Fitting an antibody to a SCAN box surface

The SCAN box domain of mouse zinc finger protein 394 poses a mixed chemical problem. Its helices and loops interleave charged and nonpolar side chains, so a binder has to cover hydrocarbon while compensating the polar groups it takes out of water. The binder here is an antibody Fv. All structures and outcomes come from computer prediction, with nothing measured in a laboratory.

Target sequence: QNPETSRKQFRQLRYQEVAGPEEALSRLWELCRRWLRPELLSKEQIMELLVLEQFLTILPQELQAYVRDHSPESGEEAAALARTLQRALDRASPQG

Starting design: VH: EVQLVQSGAEVKKPGESLKISCKGSGYDFELHKTGWVRQMPGKGLEWMGIILPAASLIRYSPSFQGQVTISADKSITTAYLQWSSLKASDTAMYYCARSESLTSSGFGYWGQGTLVTVSS VL: DIVMTQTPLSSPVTLGQPASISCRSSQSLYYYYTPNRLSWLQQRPGQPPRLLIYKVSNRASGVPDRFSGSGAGTDFTLKISRVEAEDVGVYYCMQDTGRPYTFGGGTKVEIK

Structure prediction before any mutation:
Amino acid sequence: QNPETSRKQFRQLRYQEVAGPEEALSRLWELCRRWLRPELLSKEQIMELLVLEQFLTILPQELQAYVRDHSPESGEEAAALARTLQRALDRASPQG
Amino acid sequence: EVQLVQSGAEVKKPGESLKISCKGSGYDFELHKTGWVRQMPGKGLEWMGIILPAASLIRYSPSFQGQVTISADKSITTAYLQWSSLKASDTAMYYCARSESLTSSGFGYWGQGTLVTVSS
Amino acid sequence: DIVMTQTPLSSPVTLGQPASISCRSSQSLYYYYTPNRLSWLQQRPGQPPRLLIYKVSNRASGVPDRFSGSGAGTDFTLKISRVEAEDVGVYYCMQDTGRPYTFGGGTKVEIK
Repeated sequence: QNPETSRKQFRQLRYQEVAGPEEALSRLWELCRRWLRPELLSKEQIMELLVLEQFLTILPQELQAYVRDHSPESGEEAAALARTLQRALDRASPQG
Repeated sequence: EVQLVQSGAEVKKPGESLKISCKGSGYDFELHKTGWVRQMPGKGLEWMGIILPAASLIRYSPSFQGQVTISADKSITTAYLQWSSLKASDTAMYYCARSESLTSSGFGYWGQGTLVTVSS
Repeated sequence: DIVMTQTPLSSPVTLGQPASISCRSSQSLYYYYTPNRLSWLQQRPGQPPRLLIYKVSNRASGVPDRFSGSGAGTDFTLKISRVEAEDVGVYYCMQDTGRPYTFGGGTKVEIK
């Protein structure tokens, strides 16, 4: 199962979907390990993935769509992509 | 009226350098990905790499990393593919292609191709 | 790398009959809420490739409706409902979900 599927399931798990708090916690650990792969990634690499996820989430929808389409591999790449589209939008609509 | 126009066919010898071009027109060149695709005689398509000029983003296929240089000149809306030392095995058709749109996948616009022949 | 496997390698078809081309990826074509990034290209003899289908099922501008794409996950299909003489050529699937972007090996469609 790929890490992106696990990330989605981790973020979308609802308490109603499990039998109780122990199962909820166990499921979240399982999804987190499949997502972040701590046996393969360093602490710094895991932090990079978390920062990238949050960065994408807080972007305005149109910037987010563009950035996701280019499959950025890092926060720096994602920020450069976002800046690129923002400049283009500013040229087309200066008051914005 | 999106157009990608490539430089003409080249006949070269092994060891020579070469830079071929792909001029884009009818769109905002720096905001679209431009990719390079090789097709060896009688063979299929191979992605060589892409450039997104506005983000200074250049990415190579592992098979071509270190073998070619991809670049662009935004002022003349032109992408380049460059070899420092050609080999006979570089004989192929080379296409440039632009993404379908800013947010979609796929290469929707293609240049006419540049035939590169490398022989003694 | 994501390997794209096309079948059949050759598809001889009687004029007016359907053709179906399969493409299978070595792993699911996902990226951050982005659905399958799978395209189909047509290359007629002596011509550059031409985009037919993007994002699995969307026809590119100017592509006749006899071409359709479907699929999800790892299994994708291009269908030509009624093959015409101008459909002769080689068809490639391509993924751009992950770098390196990769093509299938091609399927030659020809009139028998």

Numbering runs sequentially along each chain rather than by an antibody scheme. The starting design, which cannot be placed reliably on the target, is the first running best.

Round 1 tries heavy Leu31Ile, which is predicted to be neutral. Moving a branch point in CDR-H1 leaves the placement as uncertain as before.

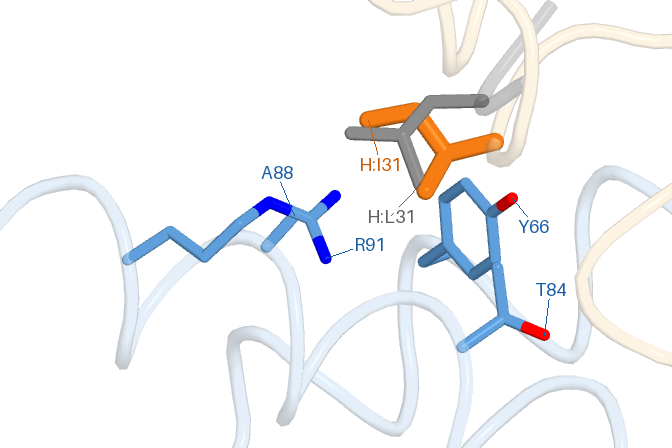
Heavy Leu31Ile is shown with the old side chain gray, the new one orange, and target Tyr66, Thr84, Ala88 and Arg91 blue. In every panel, a dashed line is a polar contact in that particular model; some don't hold up in repeat predictions, and the text doesn't count them.

In round 2, heavy Thr103Asp leaves predicted binding equally poor. The added negative charge in CDR-H3 yields no dependable interface to interpret.

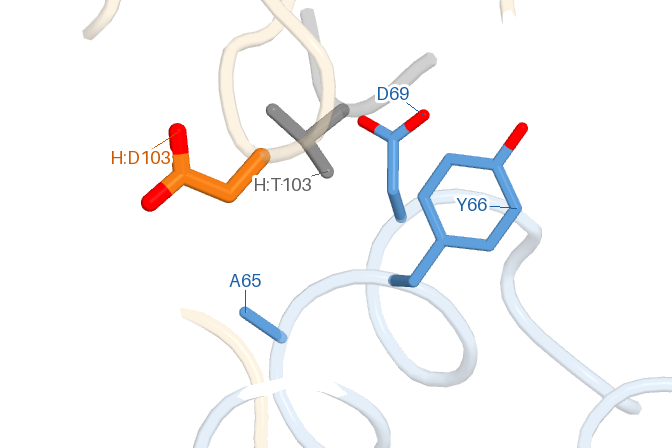
Heavy Thr103Asp appears with target Ala65, Tyr66 and Asp69.

Light Tyr33Phe, in round 3, is neither favored nor disfavored by the calculation. Removing this CDR-L1 hydroxyl does not settle how the antibody sits.

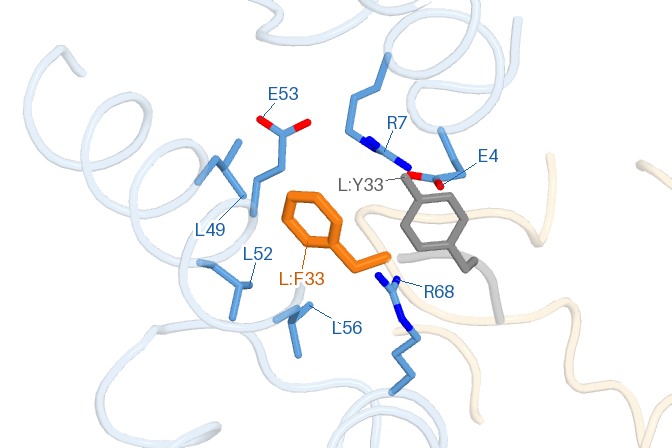
Light Tyr33Phe is overlaid on the new pose with target Arg7, Leu52, Leu56 and Arg68.

Round 4 brings heavy Ala54His, also predicted to be neutral. With an imidazole replacing a methyl in CDR-H2, the complex remains ill defined.

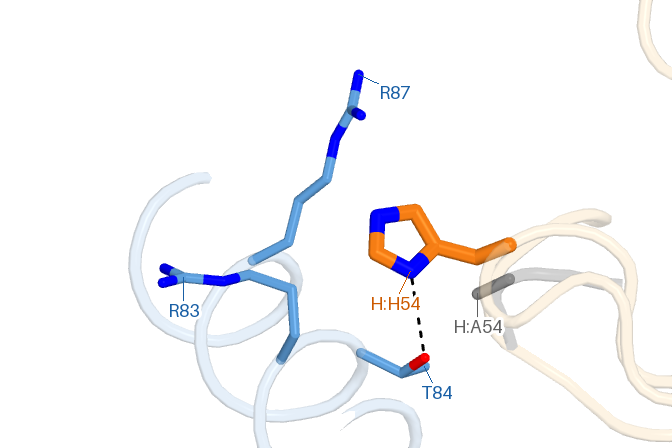
Heavy Ala54His appears with target Arg83, Thr84 and Arg87.

Round 5 combines heavy Glu30Tyr/Ser105Arg, and predicted binding is unchanged. Making CDR-H1 and CDR-H3 more positive produces no trustworthy placement, so the starting design remains the running best.

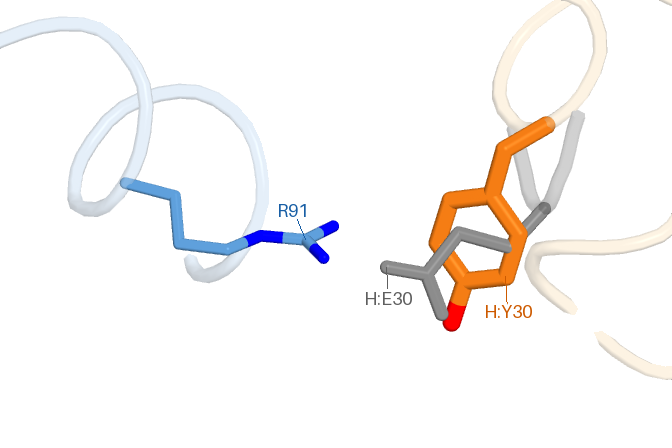
Heavy Glu30Tyr appears with target Arg91.

In round 6, light Ser28Gln/Tyr33Phe is predicted to bind better and becomes the running best. CDR-L1 now has definite partners: light Gln28 makes a backbone hydrogen bond with target Asn2 and another hydrogen bond to Thr5, while light Phe33 lies against target Arg7 and Arg68. Arginine's long, flat-ended side chain offers a good surface for a ring. Since Phe33 alone changes nothing in round 3, the longer reach of glutamine seems to matter, by itself or together with the phenylalanine.

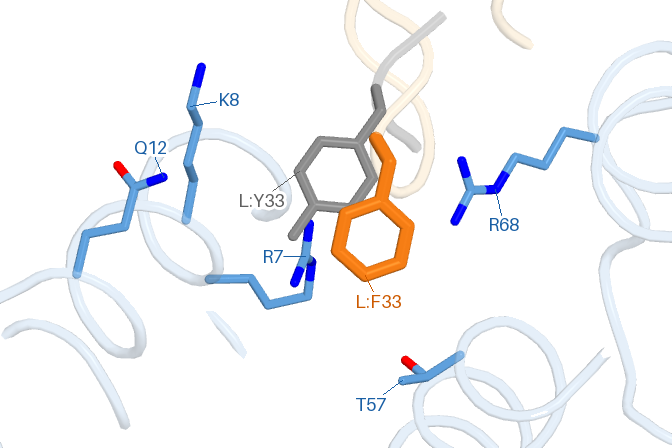
Light Tyr33Phe appears with target Arg7, Lys8 and Arg68.

Round 7 tests light Leu29Gln, which is predicted to be roughly neutral and is not kept. The leucine has no consistent target partner and the variant's placement is uncertain, so contacts explain little.

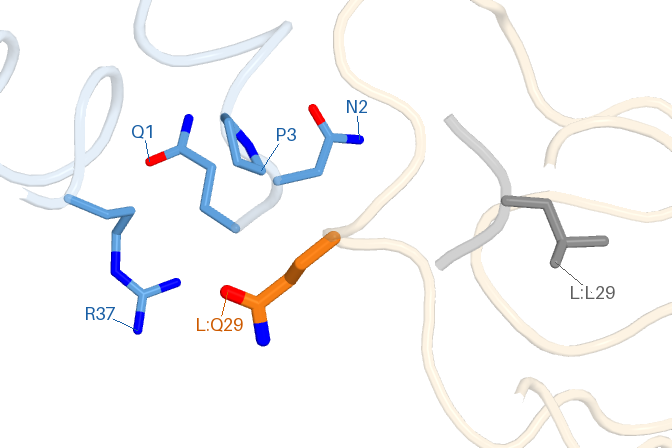
Light Leu29Gln is overlaid on the new pose with target Gln1, Asn2 and Pro3.

With heavy Ala55Leu in round 8, predicted binding is far stronger, and the substitution is kept. In CDR-H2, alanine only grazes target Ala80 and Thr84, whereas leucine settles onto Ala80 and Leu81. Burying this nonpolar stretch of helix probably drives the gain. The interface also shifts elsewhere: heavy Arg59 gains a salt bridge to target Glu73 and light Tyr30 meets target Asn2 and Pro3, while light Gln28 and Tyr32 lose hydrogen bonds.

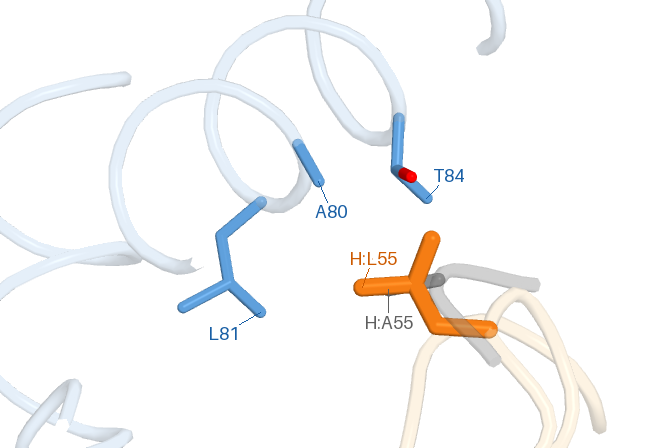
Heavy Ala55Leu appears with target Ala80, Leu81 and Thr84.

Light Arg37Ser, in round 9, leaves predicted binding about the same, and arginine stays. This CDR-L1 arginine forms a salt bridge with target Asp69 and hydrogen bonds to its backbone and to Ser71; serine keeps none of these. New contacts may compensate, including a backbone hydrogen bond between heavy Ser104 and target Asp69.

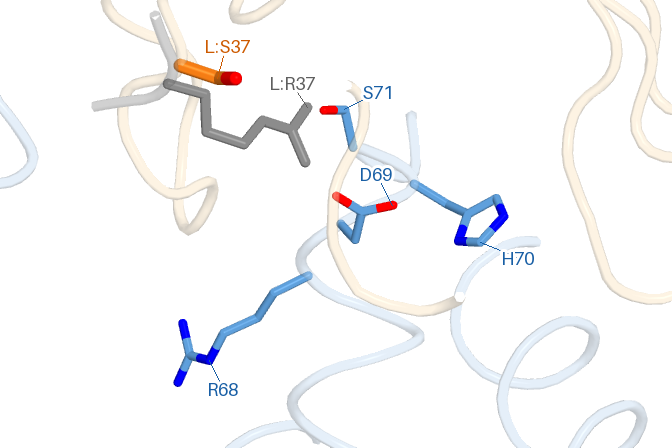
Light Arg37Ser appears with target Arg68, Asp69, His70 and Ser71.

In round 10, heavy Ser104Asn is disfavored by the calculation and set aside. Either residue at this CDR-H3 position merely brushes target Asp69. Light Arg37 loses its hydrogen bond to target Ser71, but CDR-L1 gains contacts at the target's N-terminus, so the cause is unclear.

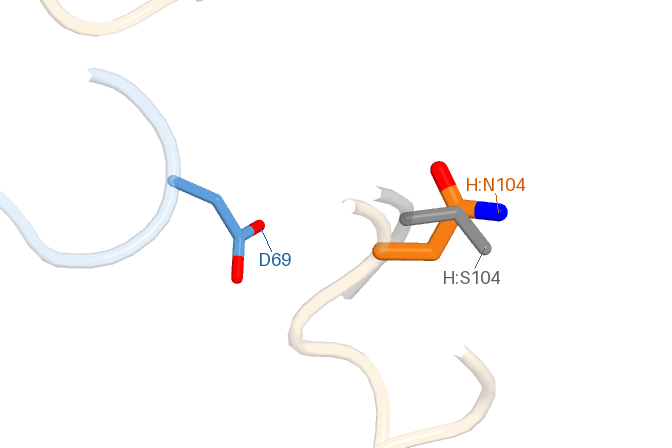
Heavy Ser104Asn appears with target Asp69.

Round 11 pairs heavy Leu31Ile/Ser104Asn, which is predicted to bind better, and both are carried forward. Isoleucine retains leucine's backbone hydrogen bond to target Tyr66 and its fit against Thr84 and Ala88, while heavy Asn104 now makes a backbone hydrogen bond with target Asp69. Isoleucine is the only difference from round 10, and its branched shape may adjust how the loops sit. Its only solo test lacks a reliable interface, so whether it needs the asparagine is unknown.

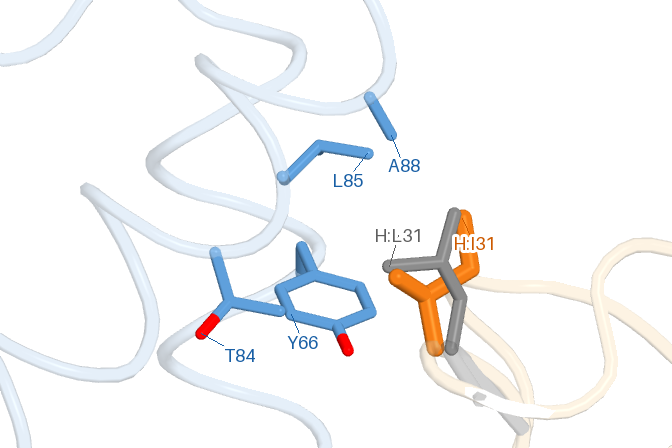
Heavy Leu31Ile appears with target Tyr66, Thr84, Leu85 and Ala88.

With light Tyr30Ser in round 12, predicted binding is weaker, and the running best stands. The CDR-L1 tyrosine covers target Asn2, Pro3 and Glu4, a region that serine only skims. Despite some new hydrogen bonds nearby, heavy Ser105 and light Tyr31 lose theirs to target Asp69 and Ser71, and light Tyr32 leaves target Leu49. In this version of the loop, the ring may help hold the arrangement together.

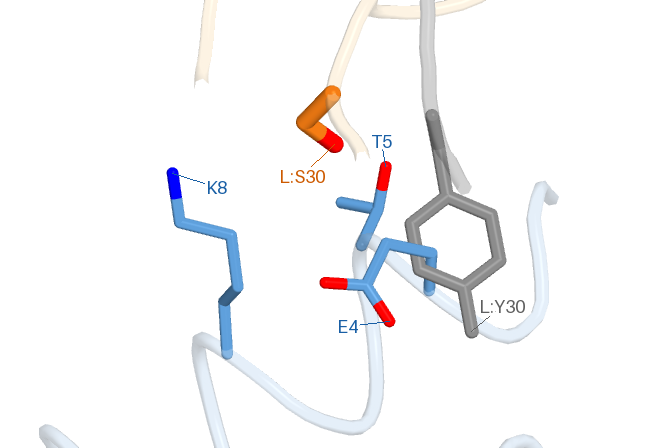
Light Tyr30Ser is overlaid on the new pose with target Glu4, Thr5 and Lys8.

Round 13 introduces light Tyr32Pro, which is predicted to be beneficial and joins the running best. Both residues rest against target Leu49, so the contacts do not explain the gain. Proline restricts the backbone and may steady CDR-L1 in a suitable shape.

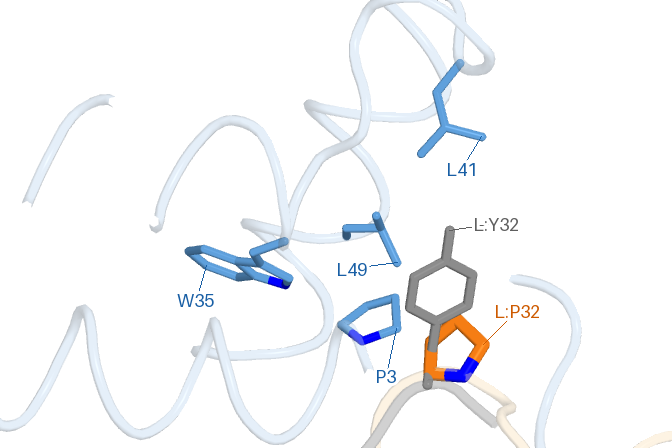
Light Tyr32Pro appears with target Pro3, Trp35, Leu41 and Leu49.

Round 14 repeats light Tyr30Ser, now predicted to be about neutral, and it is not adopted. Serine trades the ring's packing for a hydrogen bond to target Asn2. Among other shifts, light Phe33 gains a backbone hydrogen bond with target Glu4, light Gln28 and Tyr31 lose hydrogen bonds, and light Pro32 parts from target Leu49. The contrast with round 12 suggests that the nearby proline makes the ring dispensable.

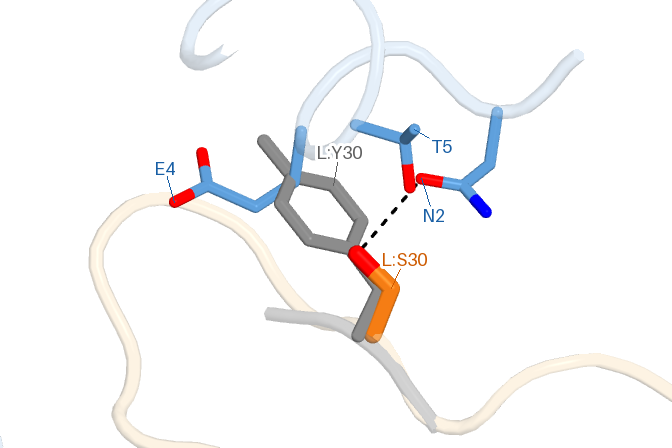
Light Tyr30Ser is overlaid on the new pose with target Asn2, Glu4 and Thr5.

Heavy Lys33Gln, in round 15, hardly alters predicted binding, so lysine stays. Glutamine gives up this CDR-H1 residue's salt bridge and hydrogen bond to target Asp69 but still leans on target His70. The charge pair perhaps earns little more than it costs to strip of water.

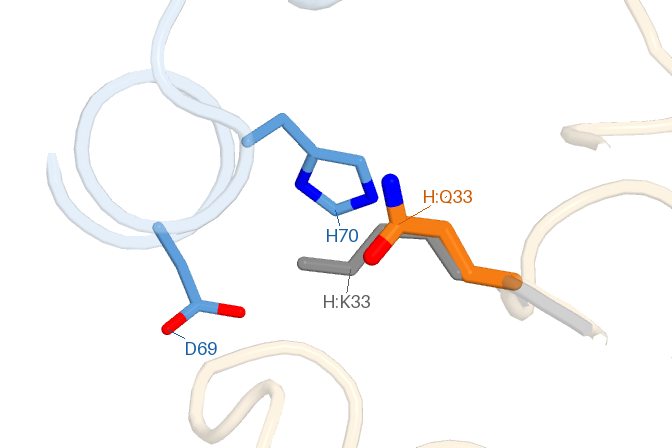
Heavy Lys33Gln appears with target Asp69 and His70.

In round 16, light Tyr30Val is slightly favored by the calculation and is kept. Valine stays against target Asn2 and Glu4 but releases Pro3. The surrounding changes largely repeat those of round 14, so valine's small edge may come from retaining some packing that serine lacks.

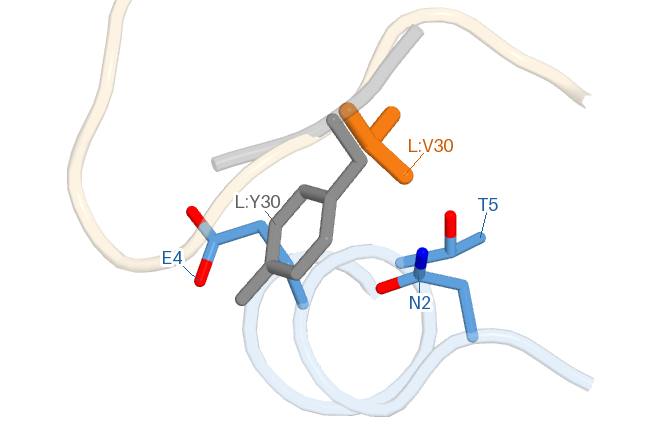
Light Tyr30Val is overlaid on the new pose with target Asn2, Glu4 and Thr5.

The overall best carries heavy Leu31Ile/Ala55Leu/Ser104Asn and light Ser28Gln/Tyr30Val/Tyr32Pro/Tyr33Phe. It is predicted to bind far better than the start, with a confidently modelled interface.

Final design: VH: EVQLVQSGAEVKKPGESLKISCKGSGYDFEIHKTGWVRQMPGKGLEWMGIILPALSLIRYSPSFQGQVTISADKSITTAYLQWSSLKASDTAMYYCARSESLTNSGFGYWGQGTLVTVSS VL: DIVMTQTPLSSPVTLGQPASISCRSSQQLVYPFTPNRLSWLQQRPGQPPRLLIYKVSNRASGVPDRFSGSGAGTDFTLKISRVEAEDVGVYYCMQDTGRPYTFGGGTKVEIK

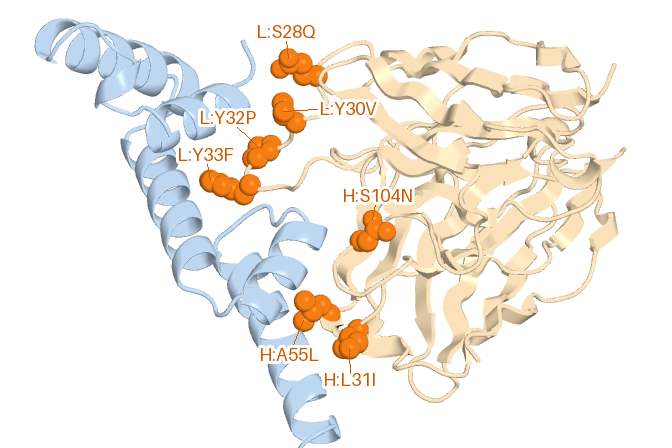
The whole final complex shows the target in pale blue and the binder in pale orange, with changed side chains as orange spheres.

Against this target, the predictions favor nonpolar side chains on the helices. The clearest case is leucine at heavy 55, covering target Ala80 and Leu81. In the final model, heavy Ile31 also meets target Thr84 and Ala88, heavy Leu102 meets target Tyr66, and the ring of light Phe33 sits among target Arg7, Leu52, Glu53 and Leu56. CDR-L1 does best with proline at 32 and, narrowly, valine at 30.

Complementary charges complete the modelled interface: heavy Asp28 pairs with target Arg91, heavy Arg59 with target Glu73 and Glu77, and light Arg99 with target Glu73. Heavy Lys33 and light Arg37 both pair with target Asp69, although either can be replaced singly at little predicted cost. The calculations advise against leaving heavy 55 as small as alanine, combining heavy Asn104 with Leu31, or shrinking light 30 to serine while light 32 is still tyrosine.